Substitutions in a nanobody against a Paracoccus putative pterin-4-alpha-carbinolamine dehydratase

Target dehydratase: MTLARQPITQGAHRLEPETLAARLAELPGWTLTPDGDAIRRIWRLRDFRQAAALANVVAWQAEAANHHPDIAFGWGHASVAFTTHSAKGVTLNDLIMAARLNLALPD

Starting nanobody: EVQLVESGGGLVQPGGSLTLSCAASGFTVSDYFMAWYRQAPGKKRELVAFIFSSGMTIYMDSVKGRFTISRDNAKNSVYLQMNSLRAEDTAVYYCAAIDTTLRVRSWGQGTLVTVSS

Here is the predicted structure of the unmutated complex.
């Protein structure tokens, strides 16, 4: 079963590094932040219009799933970071959202 | 050209202490996540301790409170302080440099720790 098809669940736990490593291999473009508590992807885009459009798609996906990232964008770029605050780190929910965005957005 | 060289292994009695060192060359340790793994004879290599580039640490349950991973950026080195050693801690210990996708980019050659009376 692909990550993108799995449901977002309440009470998800912070993933062990070994489990997280196996899952990140399925998620091209996503990396851990320096403190290891979030995953992040940056898209390089042509202009501000494309960056804003990507941010809006991300916002709609996040709202539909009720699991929200930090989004930043500017001319030619957009970044998205997922973490689960209640777990103080990366959970399966964050990985599911990353997988869904990889399906919905350009490379 | 990334190299990791472990040292400090040896024979120690149960309850004893030992400090492992891992000297890095060809890269800056603070740009990577760093970890210690161990492999006992006939067993799979397992994660012992992990230090993120921010300095945050994670330990396997069986070593929590006994082992401490640390990093010295000035010496470009990583350490594992092992206290209250037990026979089940006997293994070859490996230092690893790990990228932000959690792939191991370099392994050390290993240093043997034997805990025995």
């Amino acid at each position: 079963m692909t990550l993108a098809r799995q449901p977002i669940t309440q009470g998800a736990h912070r993933l062990e590094p070994e489990t997280l490593a196996a899952r990140l291999a399925e998620l091209p473009g996503w990396t851990l932040t320096p403190d290891g508590d979030a995953i992040r992807r940056i898209w390089r885009l042509r202009d501000f219009r494309q960056a804003a459009a990507l941010a809006n798609v991300v916002a709609w996906q996040a709202e539909a799933a009720n699991h929200h990232p930090d989004i930043a964008f500017g001319w030619g770029h957009a970044s998205v970071a997922f973490t689960t605050h209640s777990a103080k780190g990366v959970t399966l929910n964050d990985l599911i959202m990353a997988a869904r965005l990889n399906l919905a957005l350009p490379d | 050209e990334v190299q990791l060289v472990e040292s400090g292994g040896g024979l120690v009695q149960p309850g004893g202490s030992l400090t492992l060192s891992c000297a890095a060359s060809g890269f800056t340790v603070s740009d990577y996540f760093m970890a210690w793994y161990r492999q006992a004879p006939g067993k799979k290599r397992e994660l012992v301790a992990f230090i993120f580039s921010s300095g945050m640490t994670i330990y396997m349950d069986s070593v929590k409170g006994r082992f401490t991973i640390s990093r010295d950026n000035a010496k470009n080195s990583v350490y594992l302080q092992m206290n209250s050693l037990r026979a089940e801690d006997t293994a070859v210990y490996y230092c690893a440099a790990i990228d932000t996708t959690l792939r191991v980019r370099s392994w050390g050659q290993g240093t043997l720790v034997t805990v025995s009376s």

The site on the target combined a helix bearing Pro17, Leu20, Ala21 and Leu24 with a loop running from Trp30 to Asp37. The nanobody, numbered sequentially here, met it mainly through its binding loops, CDR1, CDR2 and CDR3. All structures and outcomes were computed rather than measured. Each mutant was built on and compared with the baseline, the best design up to that point.

The first mutant changed lysine into two neighbouring roles' worth of CDR2 chemistry: its substitutions were phenylalanine 52 to lysine and serine 54 to isoleucine. Compared with the baseline, it showed a large loss of predicted affinity. Binder Phe52 had rested on target Asp35 and Gly36, while binder Ser54 hydrogen-bonded to the backbone of target Pro34. The mutant had no reliable placement on the target, and neither substitution could be blamed individually.

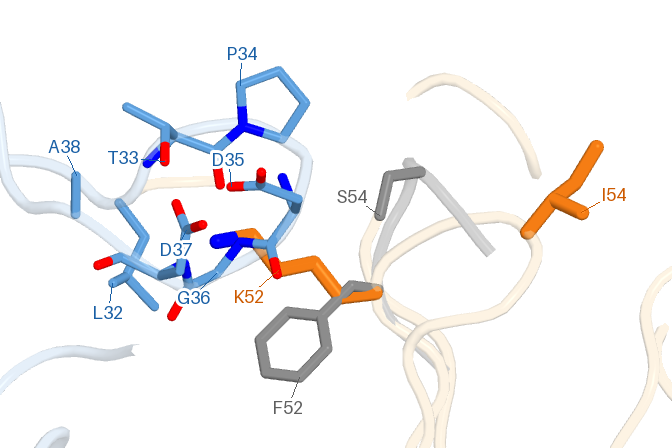
Phenylalanine 52 to lysine and serine 54 to isoleucine are overlaid on the earlier pose beside target Leu32 to Ala38, with old side chains gray, new ones orange and target residues blue. The close-ups each come from a single predicted structure, whose polar contacts are dashed; a bond that most other predictions lack is treated as absent in the text.

Leucine 102 to glutamate, in CDR3, was predicted to be a strongly affinity-reducing change. The leucine had nestled among target Leu20, Ala21, Leu24 and Leu32. No convincing complex formed with glutamate, probably because burying a charge in this hydrophobic patch is costly.

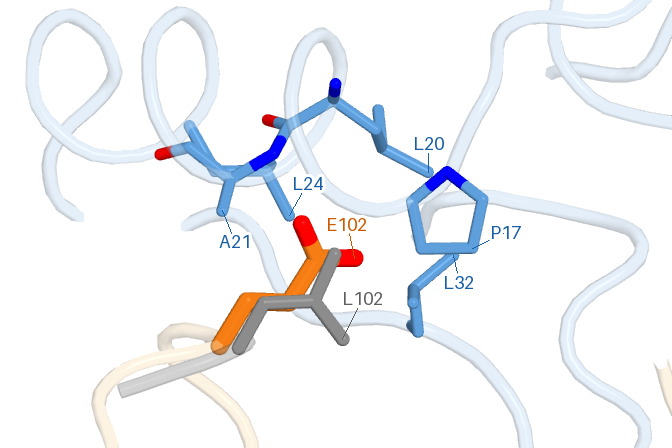
Leucine 102 to glutamate is overlaid on the earlier pose beside target Leu20, Ala21, Leu24 and Leu32.

With phenylalanine 52 to tyrosine and leucine 102 to phenylalanine, predicted affinity fell far below the baseline. The original side chains had covered target Asp35 and Gly36 and the hydrophobic patch, respectively, and their replacements could not be placed with confidence. A rigid ring may have fitted the patch poorly, although the pairing left the cause open.

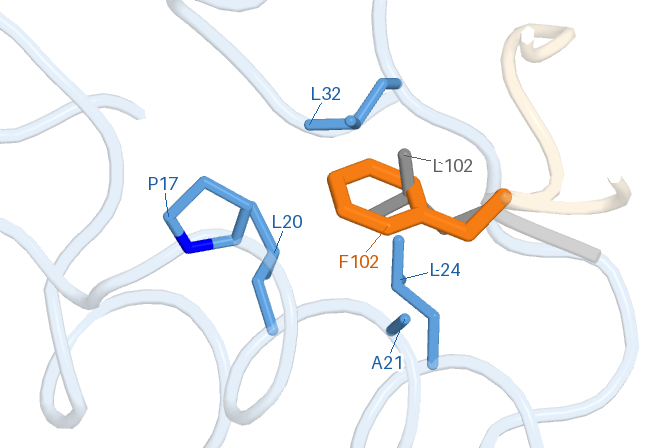
Leucine 102 to phenylalanine is shown with target Pro17, Leu20, Ala21, Leu24 and Leu32.

The mutant carrying phenylalanine 33 to tryptophan, in CDR1, showed a large loss of predicted affinity. The phenyl ring had lain against target Leu32 and Pro34. With tryptophan the binding geometry became uncertain, suggesting that this nonpolar surface required a particular shape.

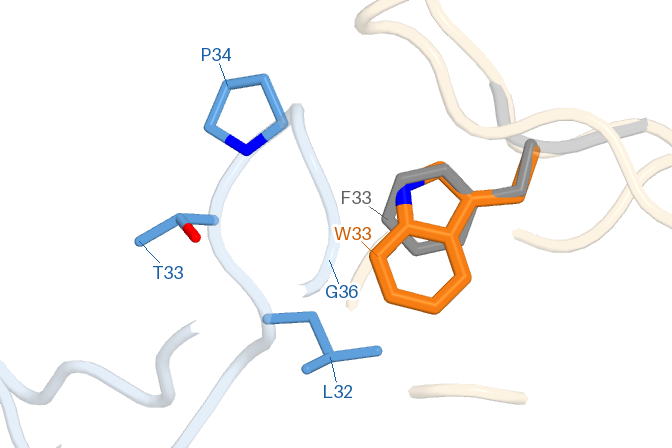
Phenylalanine 33 to tryptophan is overlaid on the earlier pose near target Leu32, Thr33, Pro34 and Gly36.

Serine 54 to threonine, in CDR2, was a strongly affinity-reducing substitution in the prediction. The serine residue had hydrogen-bonded to the backbone of target Pro34 and touched target Asp35. Threonine keeps the hydroxyl but adds a methyl group, which may have disturbed that close approach; there was no dependable complex in which to check.

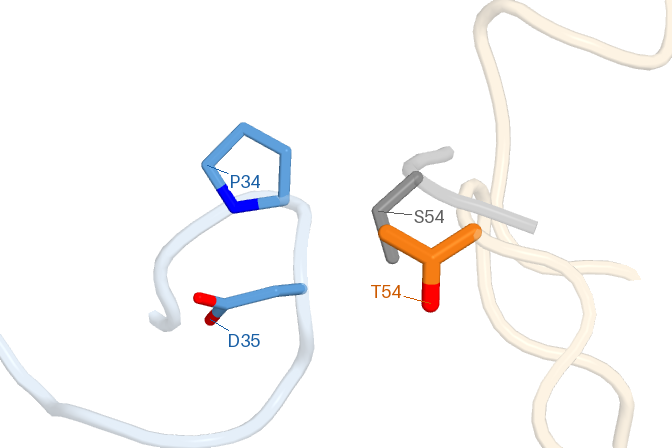
Serine 54 to threonine is shown beside target Pro34 and Asp35.

After threonine 101 to glycine, in CDR3, predicted affinity was greatly diminished. The threonine had only grazed target Leu24, Trp30 and Thr31, so its contacts did not explain why the mutant lacked a settled position. Glycine may have loosened the loop between binder Thr100 and Leu102.

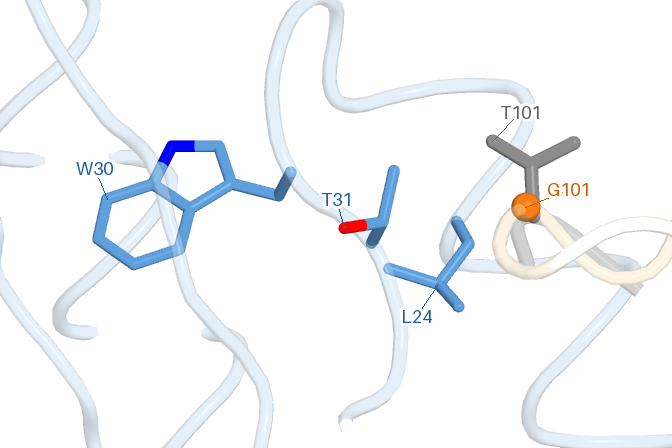
Threonine 101 to glycine is shown near target Leu24, Trp30 and Thr31.

Relative to the baseline, the mutant with serine 53 to asparagine and leucine 102 to phenylalanine showed a steep loss of predicted affinity. Binder Ser53 had hydrogen-bonded to the backbone of target Pro34, and binder Leu102 had occupied the hydrophobic patch. No trustworthy complex emerged. Both mutants containing Phe102 thus fared badly, but neither isolated its effect.

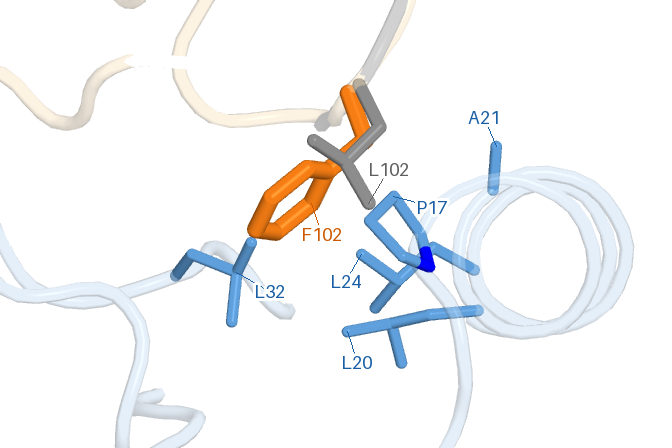
Leucine 102 to phenylalanine is overlaid on the earlier pose among target Pro17, Leu20, Ala21, Leu24 and Leu32.

Phenylalanine 33 to histidine with threonine 57 to lysine was computed to be a strongly affinity-reducing combination. Binder Thr57, in CDR2, had made no consistent contact, whereas binder Phe33 had covered target Leu32 and Pro34. The more polar ring was therefore the likelier cause, though the substitutions were not separated and the new contacts were unresolved.

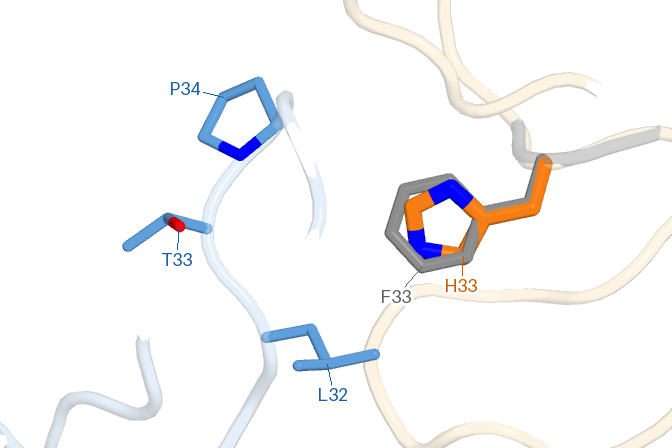
Phenylalanine 33 to histidine is overlaid on the earlier pose beside target Leu32, Thr33 and Pro34.

With phenylalanine 33 to leucine, predicted affinity dropped sharply. Leucine kept the hydrophobic character but gave no reliable complex. Taken with the tryptophan result, this suggested that target Leu32 and Pro34 suited the size and flat face of a phenyl ring. The starting design remained the baseline.

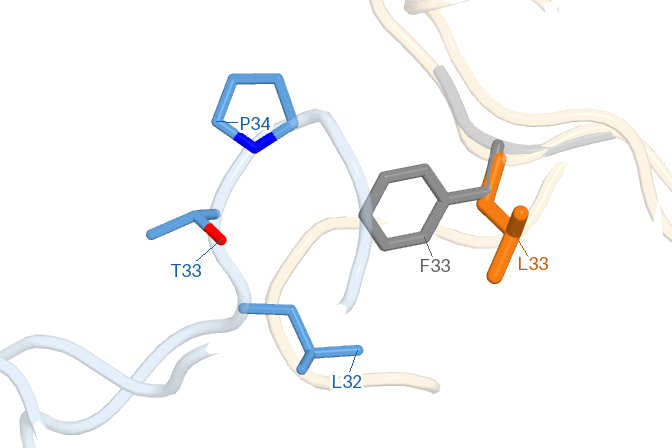
Phenylalanine 33 to leucine is overlaid on the earlier pose beside target Leu32, Thr33 and Pro34.

The mutant carrying methionine 56 to lysine, in CDR2, showed a gain in predicted affinity. Methionine had merely brushed target Asp35, whereas lysine formed a salt bridge with target Asp37. It also approached the positively charged target Arg14, but the attraction apparently outweighed that repulsion. This mutant became the baseline.

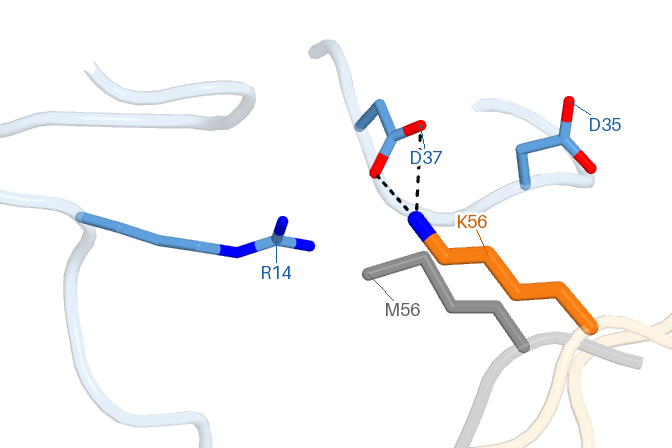
Methionine 56 to lysine is shown with target Arg14, Asp35 and Asp37.

Threonine 101 to tryptophan was predicted to be an affinity-reducing change. Light contacts with target Ala21, Leu24, Trp30 and Thr31 gave way to firmer packing against Thr31, which did not account for the decline. Since glycine had also lost ground, threonine may have supported the shape of CDR3 better than either extreme of size.

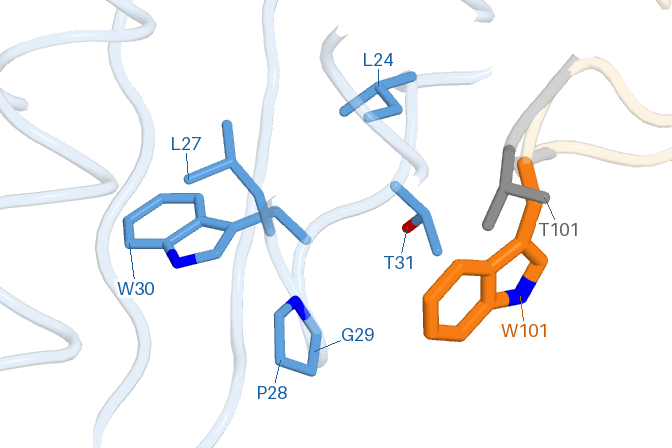
Threonine 101 to tryptophan is shown near target Leu24 and Leu27 to Thr31.

With phenylalanine 33 to tryptophan and threonine 100 to serine, predicted affinity was much diminished. Binder Phe33 had met target Leu32 and Pro34, while binder Thr100 leaned on target Thr31 and hydrogen-bonded to target Leu32, backbone to backbone. The mutant's placement was uncertain. Tryptophan alone had been damaging earlier and could have explained this result, leaving the serine's effect unknown.

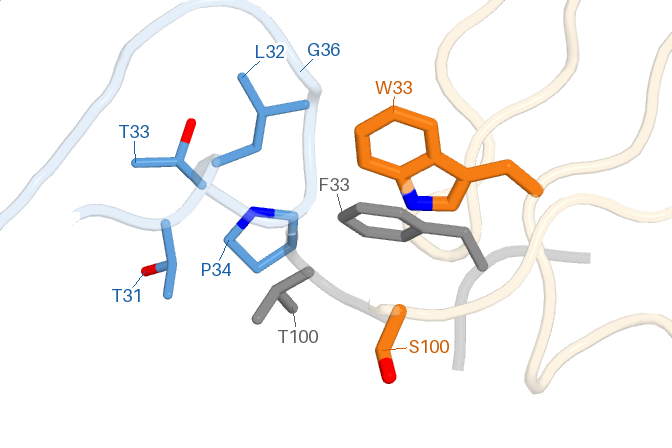
Phenylalanine 33 to tryptophan and threonine 100 to serine are shown with target Thr31 to Pro34 and Gly36.

Compared with the baseline, the mutant carrying threonine 100 to methionine showed essentially no change in predicted affinity. Both residues lay against target Thr31 and made the backbone hydrogen bond to target Leu32. Reliance on main-chain atoms probably explained the tolerance. Threonine was kept.

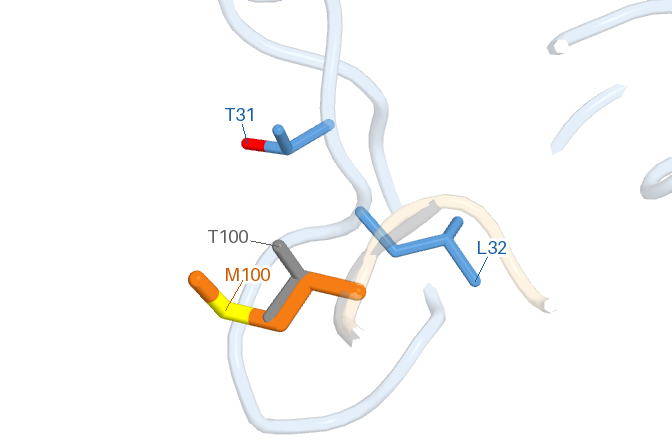
Threonine 100 to methionine is shown beside target Thr31 and Leu32.

Serine 53 to tryptophan was modelled as a strongly affinity-reducing change. In this baseline the serine made only glancing contact with target Pro34, yet the mutant had no well-defined complex. The bulky ring may have crowded CDR2 where it approached the target loop.

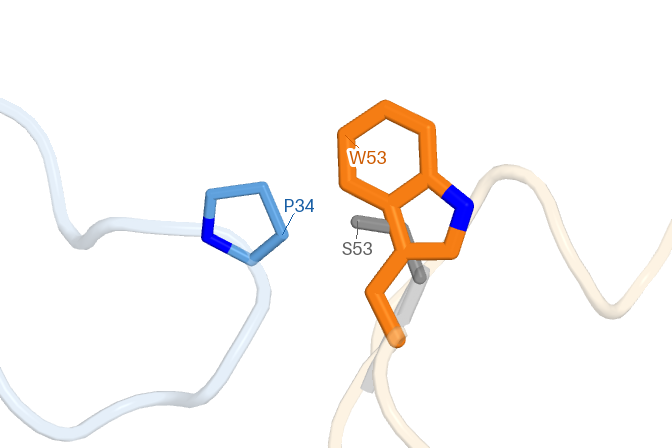
Serine 53 to tryptophan is shown beside target Pro34.

After phenylalanine 52 to leucine, predicted affinity fell far below the baseline. The ring had lain over target Asp35 and Gly36, and no credible arrangement was found without it. Glycine leaves the backbone exposed, and a flat aromatic face probably covered it better than branched leucine could.

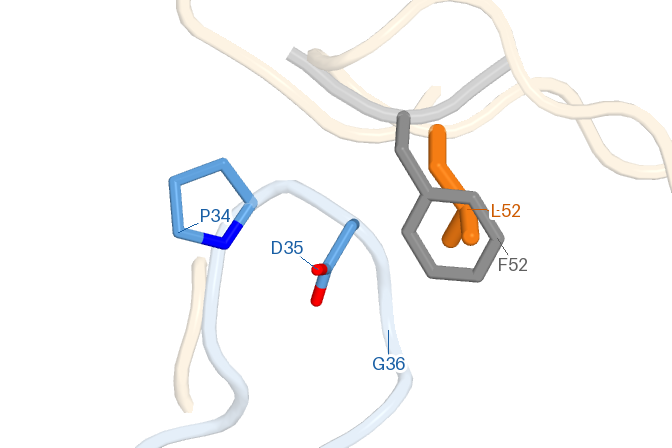
Phenylalanine 52 to leucine is shown with target Pro34, Asp35 and Gly36.

The mutant combining phenylalanine 52 to tyrosine and isoleucine 58 to phenylalanine showed a gain in predicted affinity. Binder Tyr52 kept the contacts with target Asp35 and Gly36 and reached target Leu32. Binder Phe58 settled against target Glu16 and Pro17, where isoleucine had only skimmed the proline. Nearby, binder Leu47 gained packing with target Glu18, and binder Phe50 with target Pro17. Broader coverage plausibly helped, though neither substitution could take sole credit. Both entered the baseline, and the tolerance of tyrosine cast further suspicion on binder Phe102 in their earlier pairing.

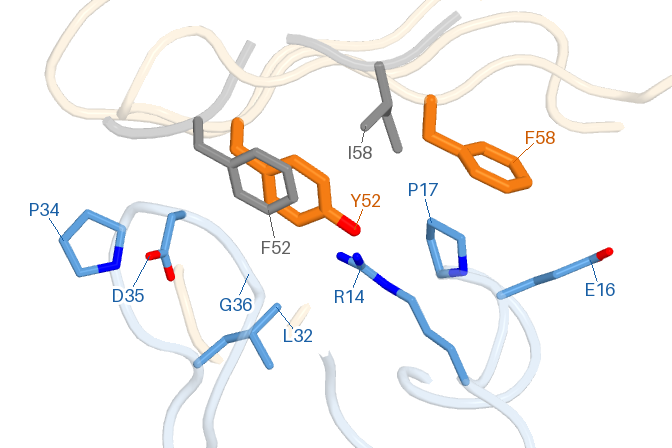
Phenylalanine 52 to tyrosine and isoleucine 58 to phenylalanine are shown with target Glu16, Pro17, Leu32, Asp35 and Gly36.

Serine 54 to threonine, made on this baseline, was predicted to be an affinity-neutral change. Threonine still touched target Pro34 and Asp35 but lost the hydrogen bonds to the proline's backbone. The same substitution had been very costly in the starting design, so the interactions added since then may have made those bonds less critical. Serine stayed.

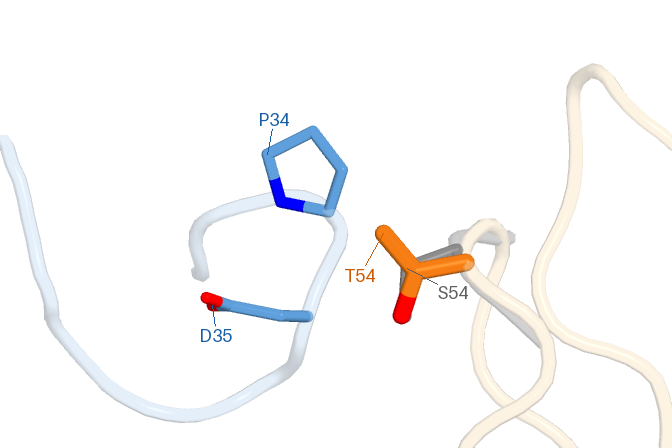
Serine 54 to threonine is shown against target Pro34 and Asp35.

With phenylalanine 50 to leucine, in CDR2, predicted affinity improved over the baseline. Leucine scarcely reached target Pro17, on which the ring had rested, and binder Tyr52 lost its packing with target Leu32. However, binder Lys56 now pressed against target Asp37, and binder Leu102 against target Pro17. The smaller side chain may have let the surrounding interface seat more closely, and it was carried forward.

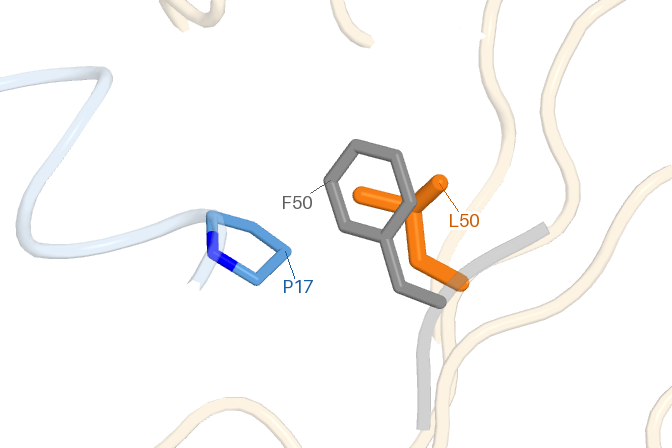
Phenylalanine 50 to leucine is shown beside target Pro17.

The best design overall carried Leu50, Tyr52, Lys56 and Phe58. Its interface was confidently modelled, and its predicted binding ranked far above that of the start.

Final nanobody: EVQLVESGGGLVQPGGSLTLSCAASGFTVSDYFMAWYRQAPGKKRELVALIYSSGKTFYMDSVKGRFTISRDNAKNSVYLQMNSLRAEDTAVYYCAAIDTTLRVRSWGQGTLVTVSS

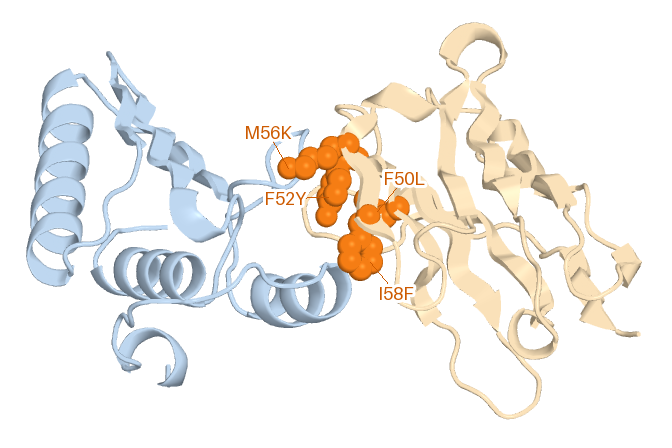
The final complex is shown with the target pale blue, the binder pale orange and the side chains that differ from the start as orange spheres.

The predictions favored a binder that held both the helix and the loop of the target. On the helix side, that meant binder Leu102 in the hydrophobic patch, framework Leu47 and aromatic Phe58 around target Pro17, and leucine rather than phenylalanine at binder position 50. Along the loop, they favored binder Phe33 against target Leu32 and Pro34, an aromatic ring at binder position 52 over target Asp35 and Gly36, small hydrogen-bonding residues at binder positions 53 and 54, and a positive charge at binder position 56 facing target Asp37.

Binder position 100 supplied a backbone hydrogen bond and accepted threonine or methionine, while position 101 did best with threonine. The predictions argued against a negative charge, and probably a ring, at binder position 102, against replacing Phe33, against losing the ring at 52, against bulk at 53, and against glycine or tryptophan at 101.